Sequence variants of a minibinder against a Lokiarchaeota DCUN1 domain-containing protein

The binder covered a largely helical surface of the DCUN1 domain-containing protein from Candidatus Lokiarchaeota archaeon, where aromatic and aliphatic side chains lay among charged residues and neighbouring loops. All structures and binding effects described here were predicted by computation, and none was measured in a laboratory.

Target sequence: MDIYHDEDTWETFLDEFYEVFSISDLMKRKIFICGSYLEENFNTLKEIRKEINKSESYLGFFELSFKKTHNENFIFKFDLLARISDEILMIIEHDKGGHMIELGIIISVKDYLEKTMVFVLKNAPMTQMLIRGSLLTPFFMENENLFYFESGTELKTIISMLYFKTNQI

Starting binder sequence: MSAMELAEEILEEVFKELKKAVKEGFKELEKKGGPEELQQEFTDFVVGLIKGHSALARELFKEAEEIEEKQ

Folding the sequences together gives this model.
Amino acid sequence: MDIYHDEDTWETFLDEFYEVFSISDLMKRKIFICGSYLEENFNTLKEIRKEINKSESYLGFFELSFKKTHNENFIFKFDLLARISDEILMIIEHDKGGHMIELGIIISVKDYLEKTMVFVLKNAPMTQMLIRGSLLTPFFMENENLFYFESGTELKTIISMLYFKTNQI
Amino acid sequence: MSAMELAEEILEEVFKELKKAVKEGFKELEKKGGPEELQQEFTDFVVGLIKGHSALARELFKEAEEIEEKQ
């Protein structure tokens, strides 16, 4: 049986969850930021999280934020965090097998699809593969939750417009 | 103590009860051998507890803020 095999695994997850979302921040909407953890790409993700976390309403987190919570089944940990989150931001810059699997899970579960915004690096080889496989179409057709960006600066600008233009929300 | 501090104390006590409920629920799952559908239901239970705790936080902090603004 592979649902966190023991009591200590669940206790570790709960303790980590409440370290990431402290009691004083527990009311905030939980934004699951998914993307590449490769060094240069991860700096962009950290900057996005930093911008989101300036808000009193939102708290951004990564799968990597749960360093102590381990599961040999990567899909299970992703699914758990996706269920807990209020919104999902999927940042796609480069070909990475894990992201294709995660994107497939999101598309297959209505609740995840409805709360996900996808940001895709324009003209990247991964972008062309996603277009040919029609993996981006659900985000465009349903709620226009598909965004293209050319740079980390543009990505941060888009995120800021979505989360901090209080008079436009 | 302020209304905001009281809200935080309540939420911390609820977290202790949440952890206890998860521990006890997992022990029951283990006794039943933990088939796959029970594991999924247990995960849903834990997620539900966490979401309920967040919803309670939103209500308590809203009420606490209104009390302090009126005082």

The 71-residue binder met the target with two helices. Each variant was compared with the parent sequence, meaning the best design up to that point, and every replacement was in the binder.

1. Glu8Lys/Ile50Leu changed a first-helix residue beside target Ile23 and a second-helix residue resting on target Phe13, Leu14 and Phe17. The pair was predicted to enhance affinity and became the parent sequence. Both new side chains kept the same partners, while binder Thr43 reached target Arg83, binder Phe61 reached target Ile23, and binder His53 left target Tyr18. Leucine may have fitted the hydrophobic patch better than its β-branched isomer, although neither replacement was tested alone.

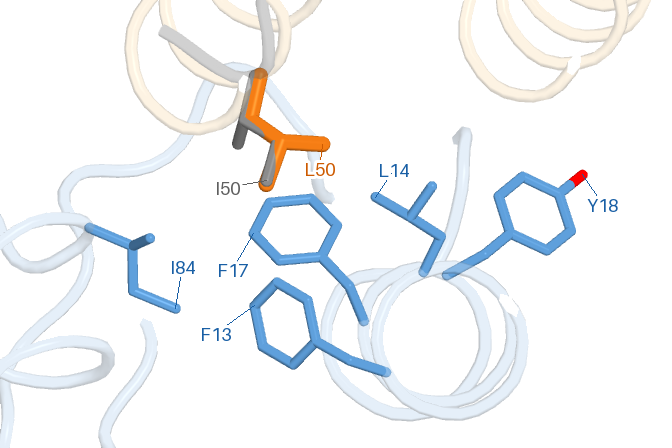
Ile50Leu beside target Phe13, Leu14, Phe17, Tyr18 and Ile84, with the old side chain gray, the new one orange and target residues blue. These views use one predicted model apiece and draw its polar contacts as dashes; the text counts only contacts that most of the models share.

2. Gln40Asp/Val47Phe/Lys51Ile altered three residues around target Arg83: Gln40 grazed it, Val47 lay against it and Lys51 hydrogen-bonded to its backbone. The modelled binder gripped far less firmly than the parent sequence. Phe47 reached target Phe13, Leu80, Arg83 and Ile84, but Asp40 and Ile51 had no stable partners, and binder Ser54 lost its hydrogen bond to target Lys30. The bulky ring may have disturbed the seating of the second helix.

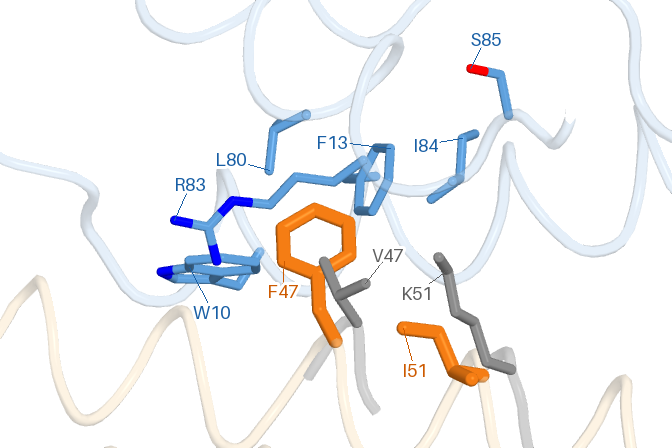
Val47Phe and Lys51Ile with target Trp10, Phe13, Leu80, Arg83 and Ile84.

3. Glu63Leu replaced a second-helix residue that had no lasting contact with the target. It greatly improved predicted binding and was carried forward. Leu63 also stayed clear of the target, yet binder Phe26, Glu36 and Gln39 gained contacts with target Ile3, Tyr4 and the Asp2 backbone, respectively. Leucine might have stabilized the binder's helices, but no direct contact explained this closer engagement of the target's N-terminal loop.

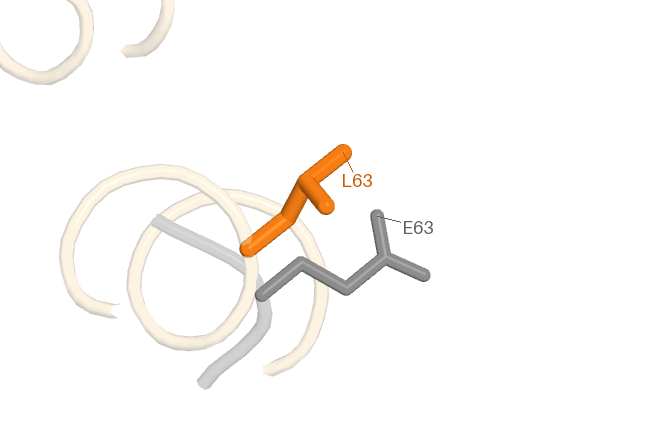
Glu63Leu, with no target residue near enough to be drawn.

4. Leu50Pro replaced the leucine seated on target Phe13, Leu14 and Phe17. The change was computed to reduce affinity sharply. Pro50 lost target Phe13, the binder shifted, and its first helix gave up contacts with target Leu14 and Ile23. Proline lacks the amide hydrogen needed for a helical hydrogen bond, so it probably distorted the helix at the centre of the interface.

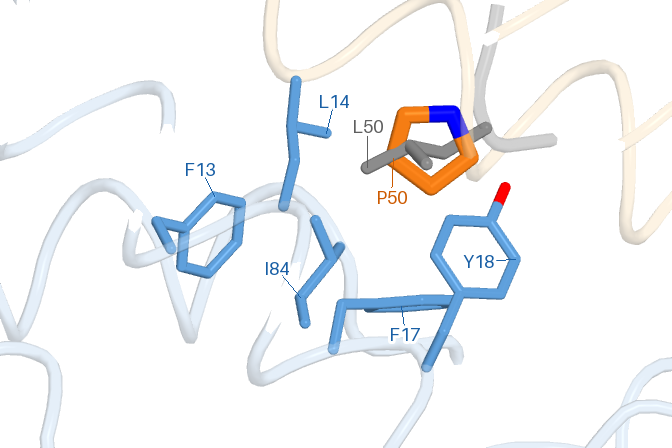
Leu50Pro with target Phe13, Leu14, Phe17, Tyr18 and Ile84.

5. Gln39Ser/Leu50Ile changed that same leucine and a glutamine that hydrogen-bonded to the backbone of target Asp2 and Tyr4. The resulting binder was expected to hold the target much less firmly than the parent sequence. Ile50 kept the leucine's partners, but Ser39 made no lasting contact, and binder Phe26 and Glu36 lost links to the target's N-terminal loop. Serine was probably too short to reach the loop, though this variant could not separate the two effects.

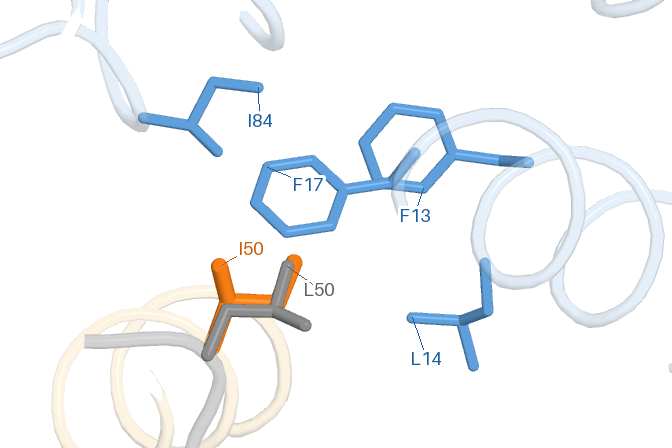
Leu50Ile with target Phe13, Leu14, Phe17 and Ile84.

6. Lys19Arg/Phe42Gln/Phe61Leu replaced a lysine that touched target Leu14 and paired with Asp15, a ring against target Trp10, and another against target Ile23 and Met27. Together they greatly weakened predicted binding. Arg19 added a salt bridge to target Glu11 but left Leu14, Gln42 only brushed target Trp10, and Leu61 retained just target Met27. The added charge pairing apparently could not make up for the lost hydrophobic contact.

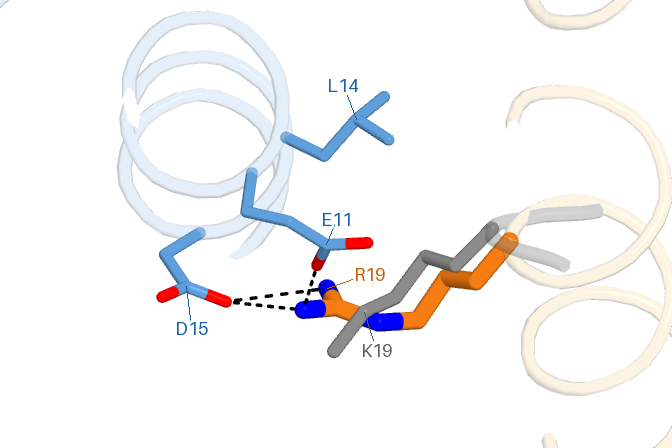
Lys19Arg with target Glu11, Leu14 and Asp15.

7. Gln39Ser alone shortened the residue that lay along target Ile3 and Tyr4 and bonded to the loop's backbone. In the modelled complex, this was a strongly affinity-reducing change. Ser39 again found no stable partner, binder Phe26 left target Ile3, and binder Glu36 lost its hydrogen bond to target Tyr4. Glutamine's reach and its amide, which can both donate and accept hydrogen bonds, likely held the loop where other binder residues could meet it.

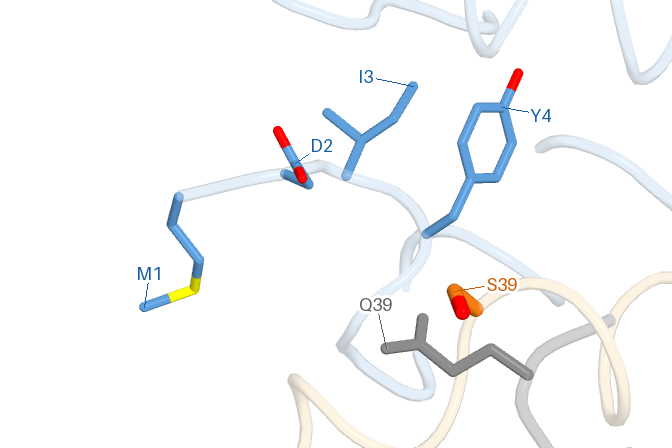
Gln39Ser with target Met1, Asp2, Ile3 and Tyr4.

8. Leu50Phe put an aromatic ring at the position facing target Phe13, Leu14 and Phe17. The predicted grip was far looser than that of the parent sequence. Phe50 gained target Tyr18 and Ile84 but lost Phe13, and contacts with the target's N-terminal loop also fell away. Although the patch was rich in aromatics, its shape seemed to suit leucine better than a large, rigid ring.

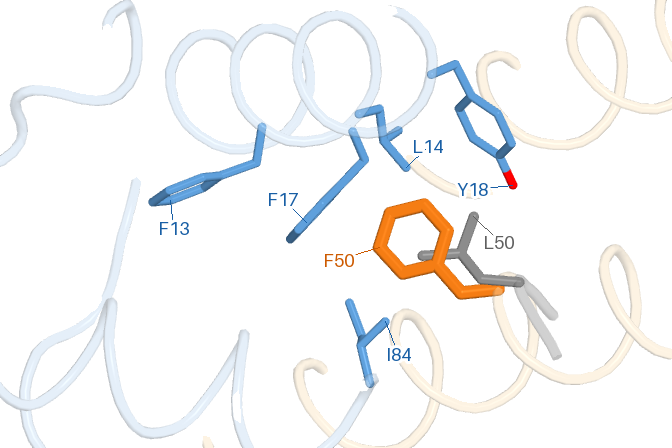
Leu50Phe with target Phe13, Leu14, Phe17, Tyr18 and Ile84.

9. Leu11Val/Glu12Met changed a leucine against target Ile23 and a glutamate that skimmed target Tyr18 and Ile23. The pair severely weakened computed binding. Both new residues touched target Ile23, and the contacts did not account for the loss. Valine's lower helix propensity was one possible cause.

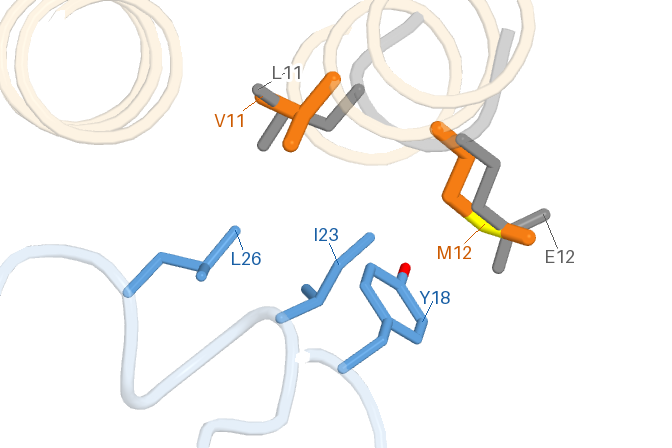
Leu11Val and Glu12Met with target Tyr18, Ile23 and Leu26.

10. Phe15Lys/Asp44Glu/Lys51Ile replaced a ring on target Leu14 and Tyr18, an aspartate salt-bridged to target Arg83, and a lysine near target Lys115. The combination was predicted to enhance affinity and became the parent sequence. Lys15 still lay against target Tyr18, while Glu44 and Ile51 only grazed target Arg83. Binder Leu50 and His53 gained contacts with target Tyr18, and binder Ala57 with target Met27. Relief of charge repulsion at position 51, or a better arrangement around the tyrosine, may have contributed, but no replacement could be credited alone.

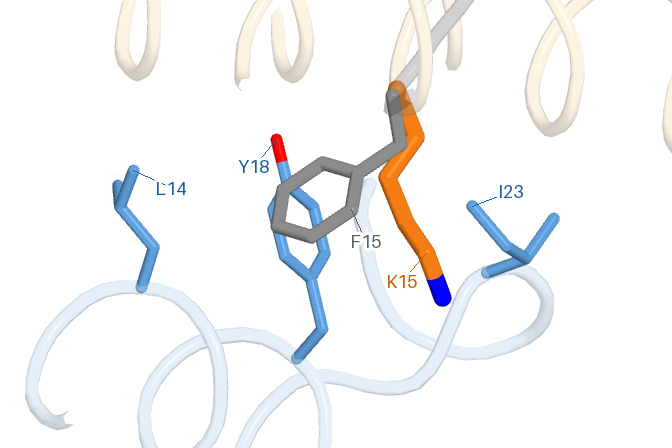
Phe15Lys with target Leu14, Tyr18 and Ile23.

11. Gln40Tyr/Val46Met/Ser54Tyr enlarged a glutamine brushing target Tyr4, a valine on target Trp10, and a serine hydrogen-bonded to target Lys30 and the Leu26 backbone. This binder was modelled to grip far less firmly than the parent sequence. Tyr40 skimmed target Arg83, Met46 spread onto target Phe13 and Leu14, and Tyr54 lay against target Phe17, Leu26 and Lys30 while bonding to the Ile84 backbone. Contacts with target Ile3 and Tyr4 were lost, suggesting that added bulk compromised the fit elsewhere.

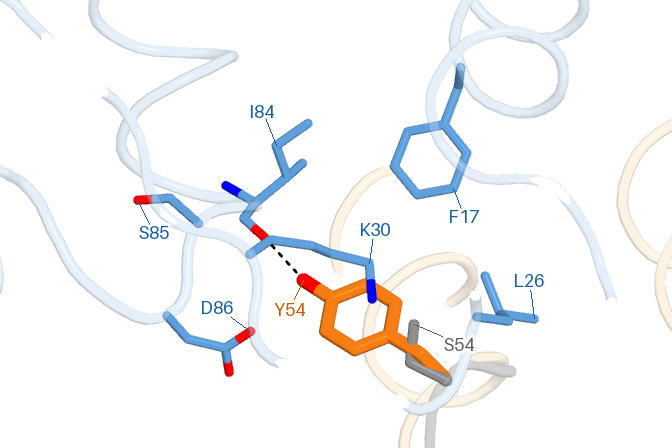
Ser54Tyr with target Phe17, Leu26, Lys30 and Ile84.

12. Phe42Trp/Val47Lys altered a ring against target Trp10 and a valine against target Arg83 and Ile84. The pair greatly weakened predicted binding. Trp42 kept its partner, but Lys47 lost target Ile84, and hydrogen bonds to the target's N-terminal loop disappeared, although binder Glu44 paired with target Arg83. A positive charge beside that arginine, the larger indole ring, or both may have been unfavorable.

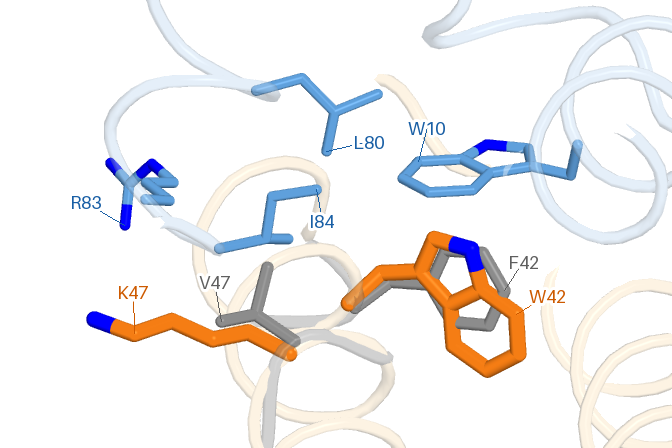
Phe42Trp and Val47Lys with target Trp10, Leu80, Arg83 and Ile84.

13. Lys15Val/Val22Leu/Phe42Tyr changed residues touching target Tyr18, Leu14 and Trp10, respectively. The variant was computed to lower affinity substantially. Val15 and Tyr42 kept their partners, Leu22 made only glancing contact with target Glu11 and Leu14, and links to the target's N-terminal loop were lost. Extra bulk at position 22 or the new hydroxyl at 42 may have upset the packing.

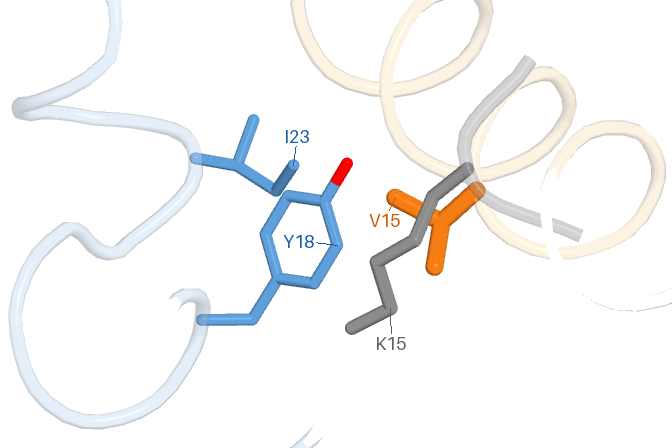
Lys15Val with target Tyr18 and Ile23.

14. Lys15Phe/Phe26Tyr/Gln39Ser replaced the lysine on target Tyr18, a ring spanning target Ile3, Asp6, Glu7 and Trp10, and the glutamine bonded to the target's N-terminal loop. The expected grip was much weaker than that of the parent sequence. Phe15 regained target Leu14, but Tyr26 lacked the contact with target Ile3 and Ser39 was disengaged. Gln39Ser was the likeliest cause, having produced a large predicted loss by itself.

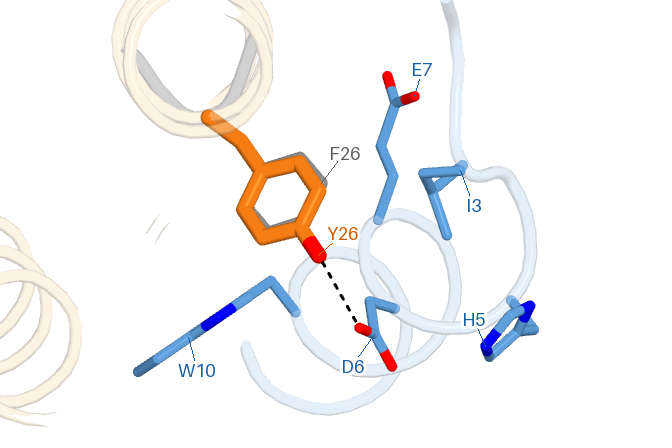
Phe26Tyr with target Ile3, His5, Asp6, Glu7 and Trp10.

15. Phe26Tyr/Glu36Asp/Gln40Lys changed that same ring, a glutamate that touched target Met1 and hydrogen-bonded to Tyr4, and a glutamine grazing target Tyr4. The set had essentially no effect on predicted binding and was not carried forward. Tyr26 traded target Ile3 for a hydrogen bond to the Glu7 backbone. Asp36 sat near the like-charged target Asp2 and touched Tyr4 without bonding to it, and Lys40 also met that tyrosine. These positions seemed tolerant, although gains and losses may have cancelled.

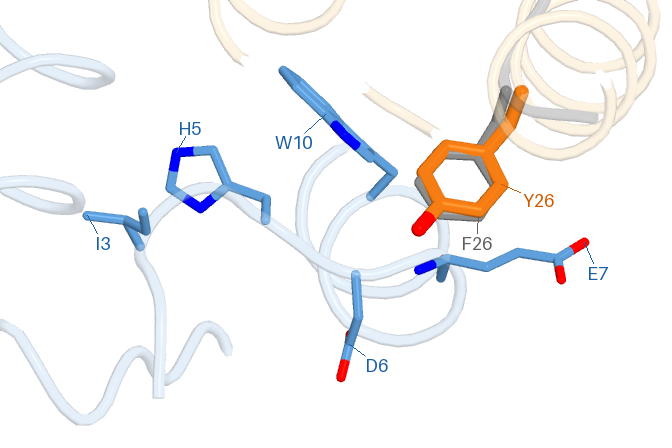
Phe26Tyr among target Ile3, His5, Asp6, Glu7 and Trp10.

16. Lys15Val alone replaced the lysine lying against target Tyr18. The change was approximately affinity-neutral in the modelled complex, and the parent sequence was retained. Val15 kept the tyrosine contact, suggesting that a modest nonpolar surface sufficed and the charge was dispensable. This pointed to Val22Leu, Phe42Tyr or both as the source of the loss in variant 13.

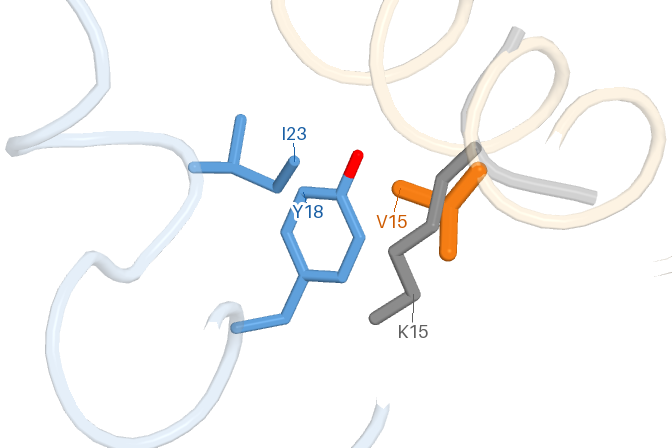
Lys15Val beside target Tyr18 and Ile23.

17. Gln39Arg/His53Ile replaced the glutamine bonded to the backbone of target Asp2 and Tyr4, and a histidine that bonded to target Tyr18 and touched Leu26. The binder was predicted to hold far less tightly than the parent sequence. Arg39 kept the bond to target Tyr4 and met His5 but lost Asp2 and Ile3, while Ile53 kept its neighbours without a hydrogen bond. The loss of precisely placed polar groups at either position could have been responsible.

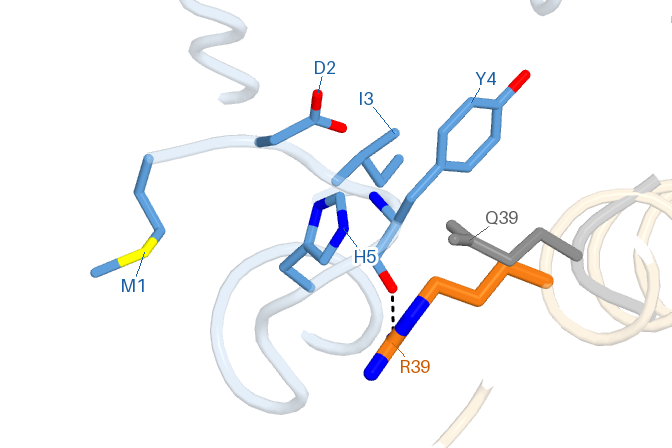
Gln39Arg with target Met1, Asp2, Ile3, Tyr4 and His5.

18. Phe26Lys/His53Leu changed the ring spanning target Ile3, Asp6, Glu7 and Trp10, and the histidine on target Tyr18 and Leu26. The pair sharply weakened computed binding. Lys26 retained only target Asp6 and Glu7, and Leu53 only target Leu26. Even beside acidic residues, lysine appeared a poor substitute for the ring, though losing the histidine's hydrogen bond may also have mattered.

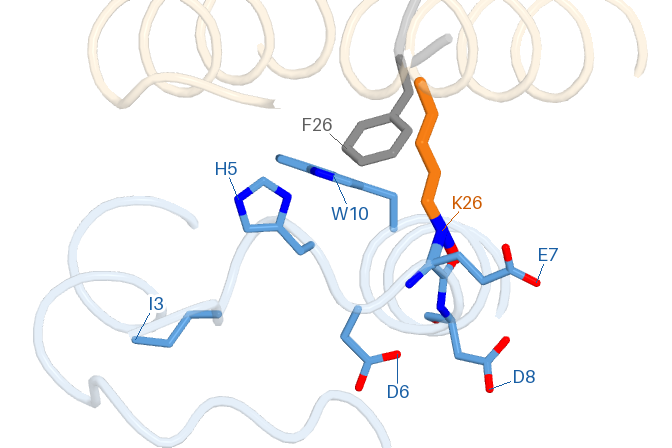
Phe26Lys with target Ile3, His5, Asp6, Glu7, Asp8 and Trp10.

The best design overall was variant 10, which carried Glu8Lys/Phe15Lys/Asp44Glu/Ile50Leu/Lys51Ile/Glu63Leu relative to the start. It was predicted to bind far better than the starting binder, and its interface was modelled with confidence.

Final binder sequence: MSAMELAKEILEEVKKELKKAVKEGFKELEKKGGPEELQQEFTEFVVGLLIGHSALARELFKLAEEIEEKQ

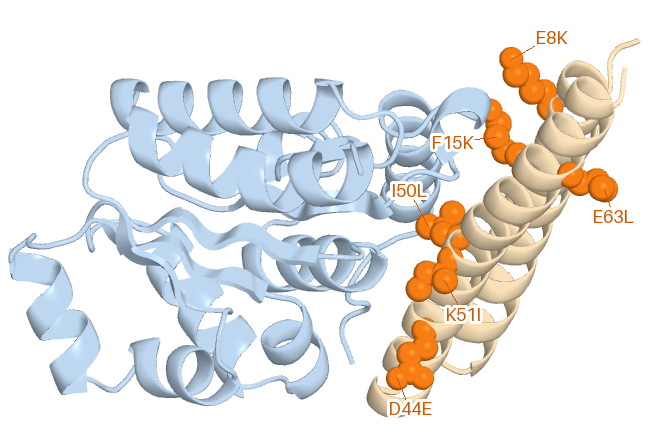
The whole final complex, with the target pale blue, the binder pale orange and the side chains that differ from the start as orange spheres.

The predictions favored a closely fitted hydrophobic centre, with binder Leu50 on target Phe13, Leu14, Phe17 and Tyr18. Around it, they favored phenylalanine at binder position 42 and an aromatic ring at 26 against target Trp10, and compact valines at 22, 46 and 47, although that evidence came from combined replacements. Binder Leu11 and Phe61 covered target Ile23 and Met27 at one end of the site.

At the other end, the clearest polar preference was for binder Gln39, bonded to the backbone of the target's N-terminal loop. The best design also had hydrogen bonds from binder His53 to target Tyr18 and from binder Ser54 to target Leu26 and Lys30. Binder position 15 accepted lysine or valine, an uncharged residue at 51 may have avoided repulsion from target Lys115, and leucine was strongly favored over glutamate at 63 despite lying outside the interface.

The predictions disfavored proline or phenylalanine at binder position 50 and serine at 39. They also went against combinations that enlarged the small interface residues, removed the rings facing target Trp10 or made binder position 53 aliphatic. Extra local contacts from a larger side chain generally brought no predicted benefit when the hold on the target's N-terminal loop loosened.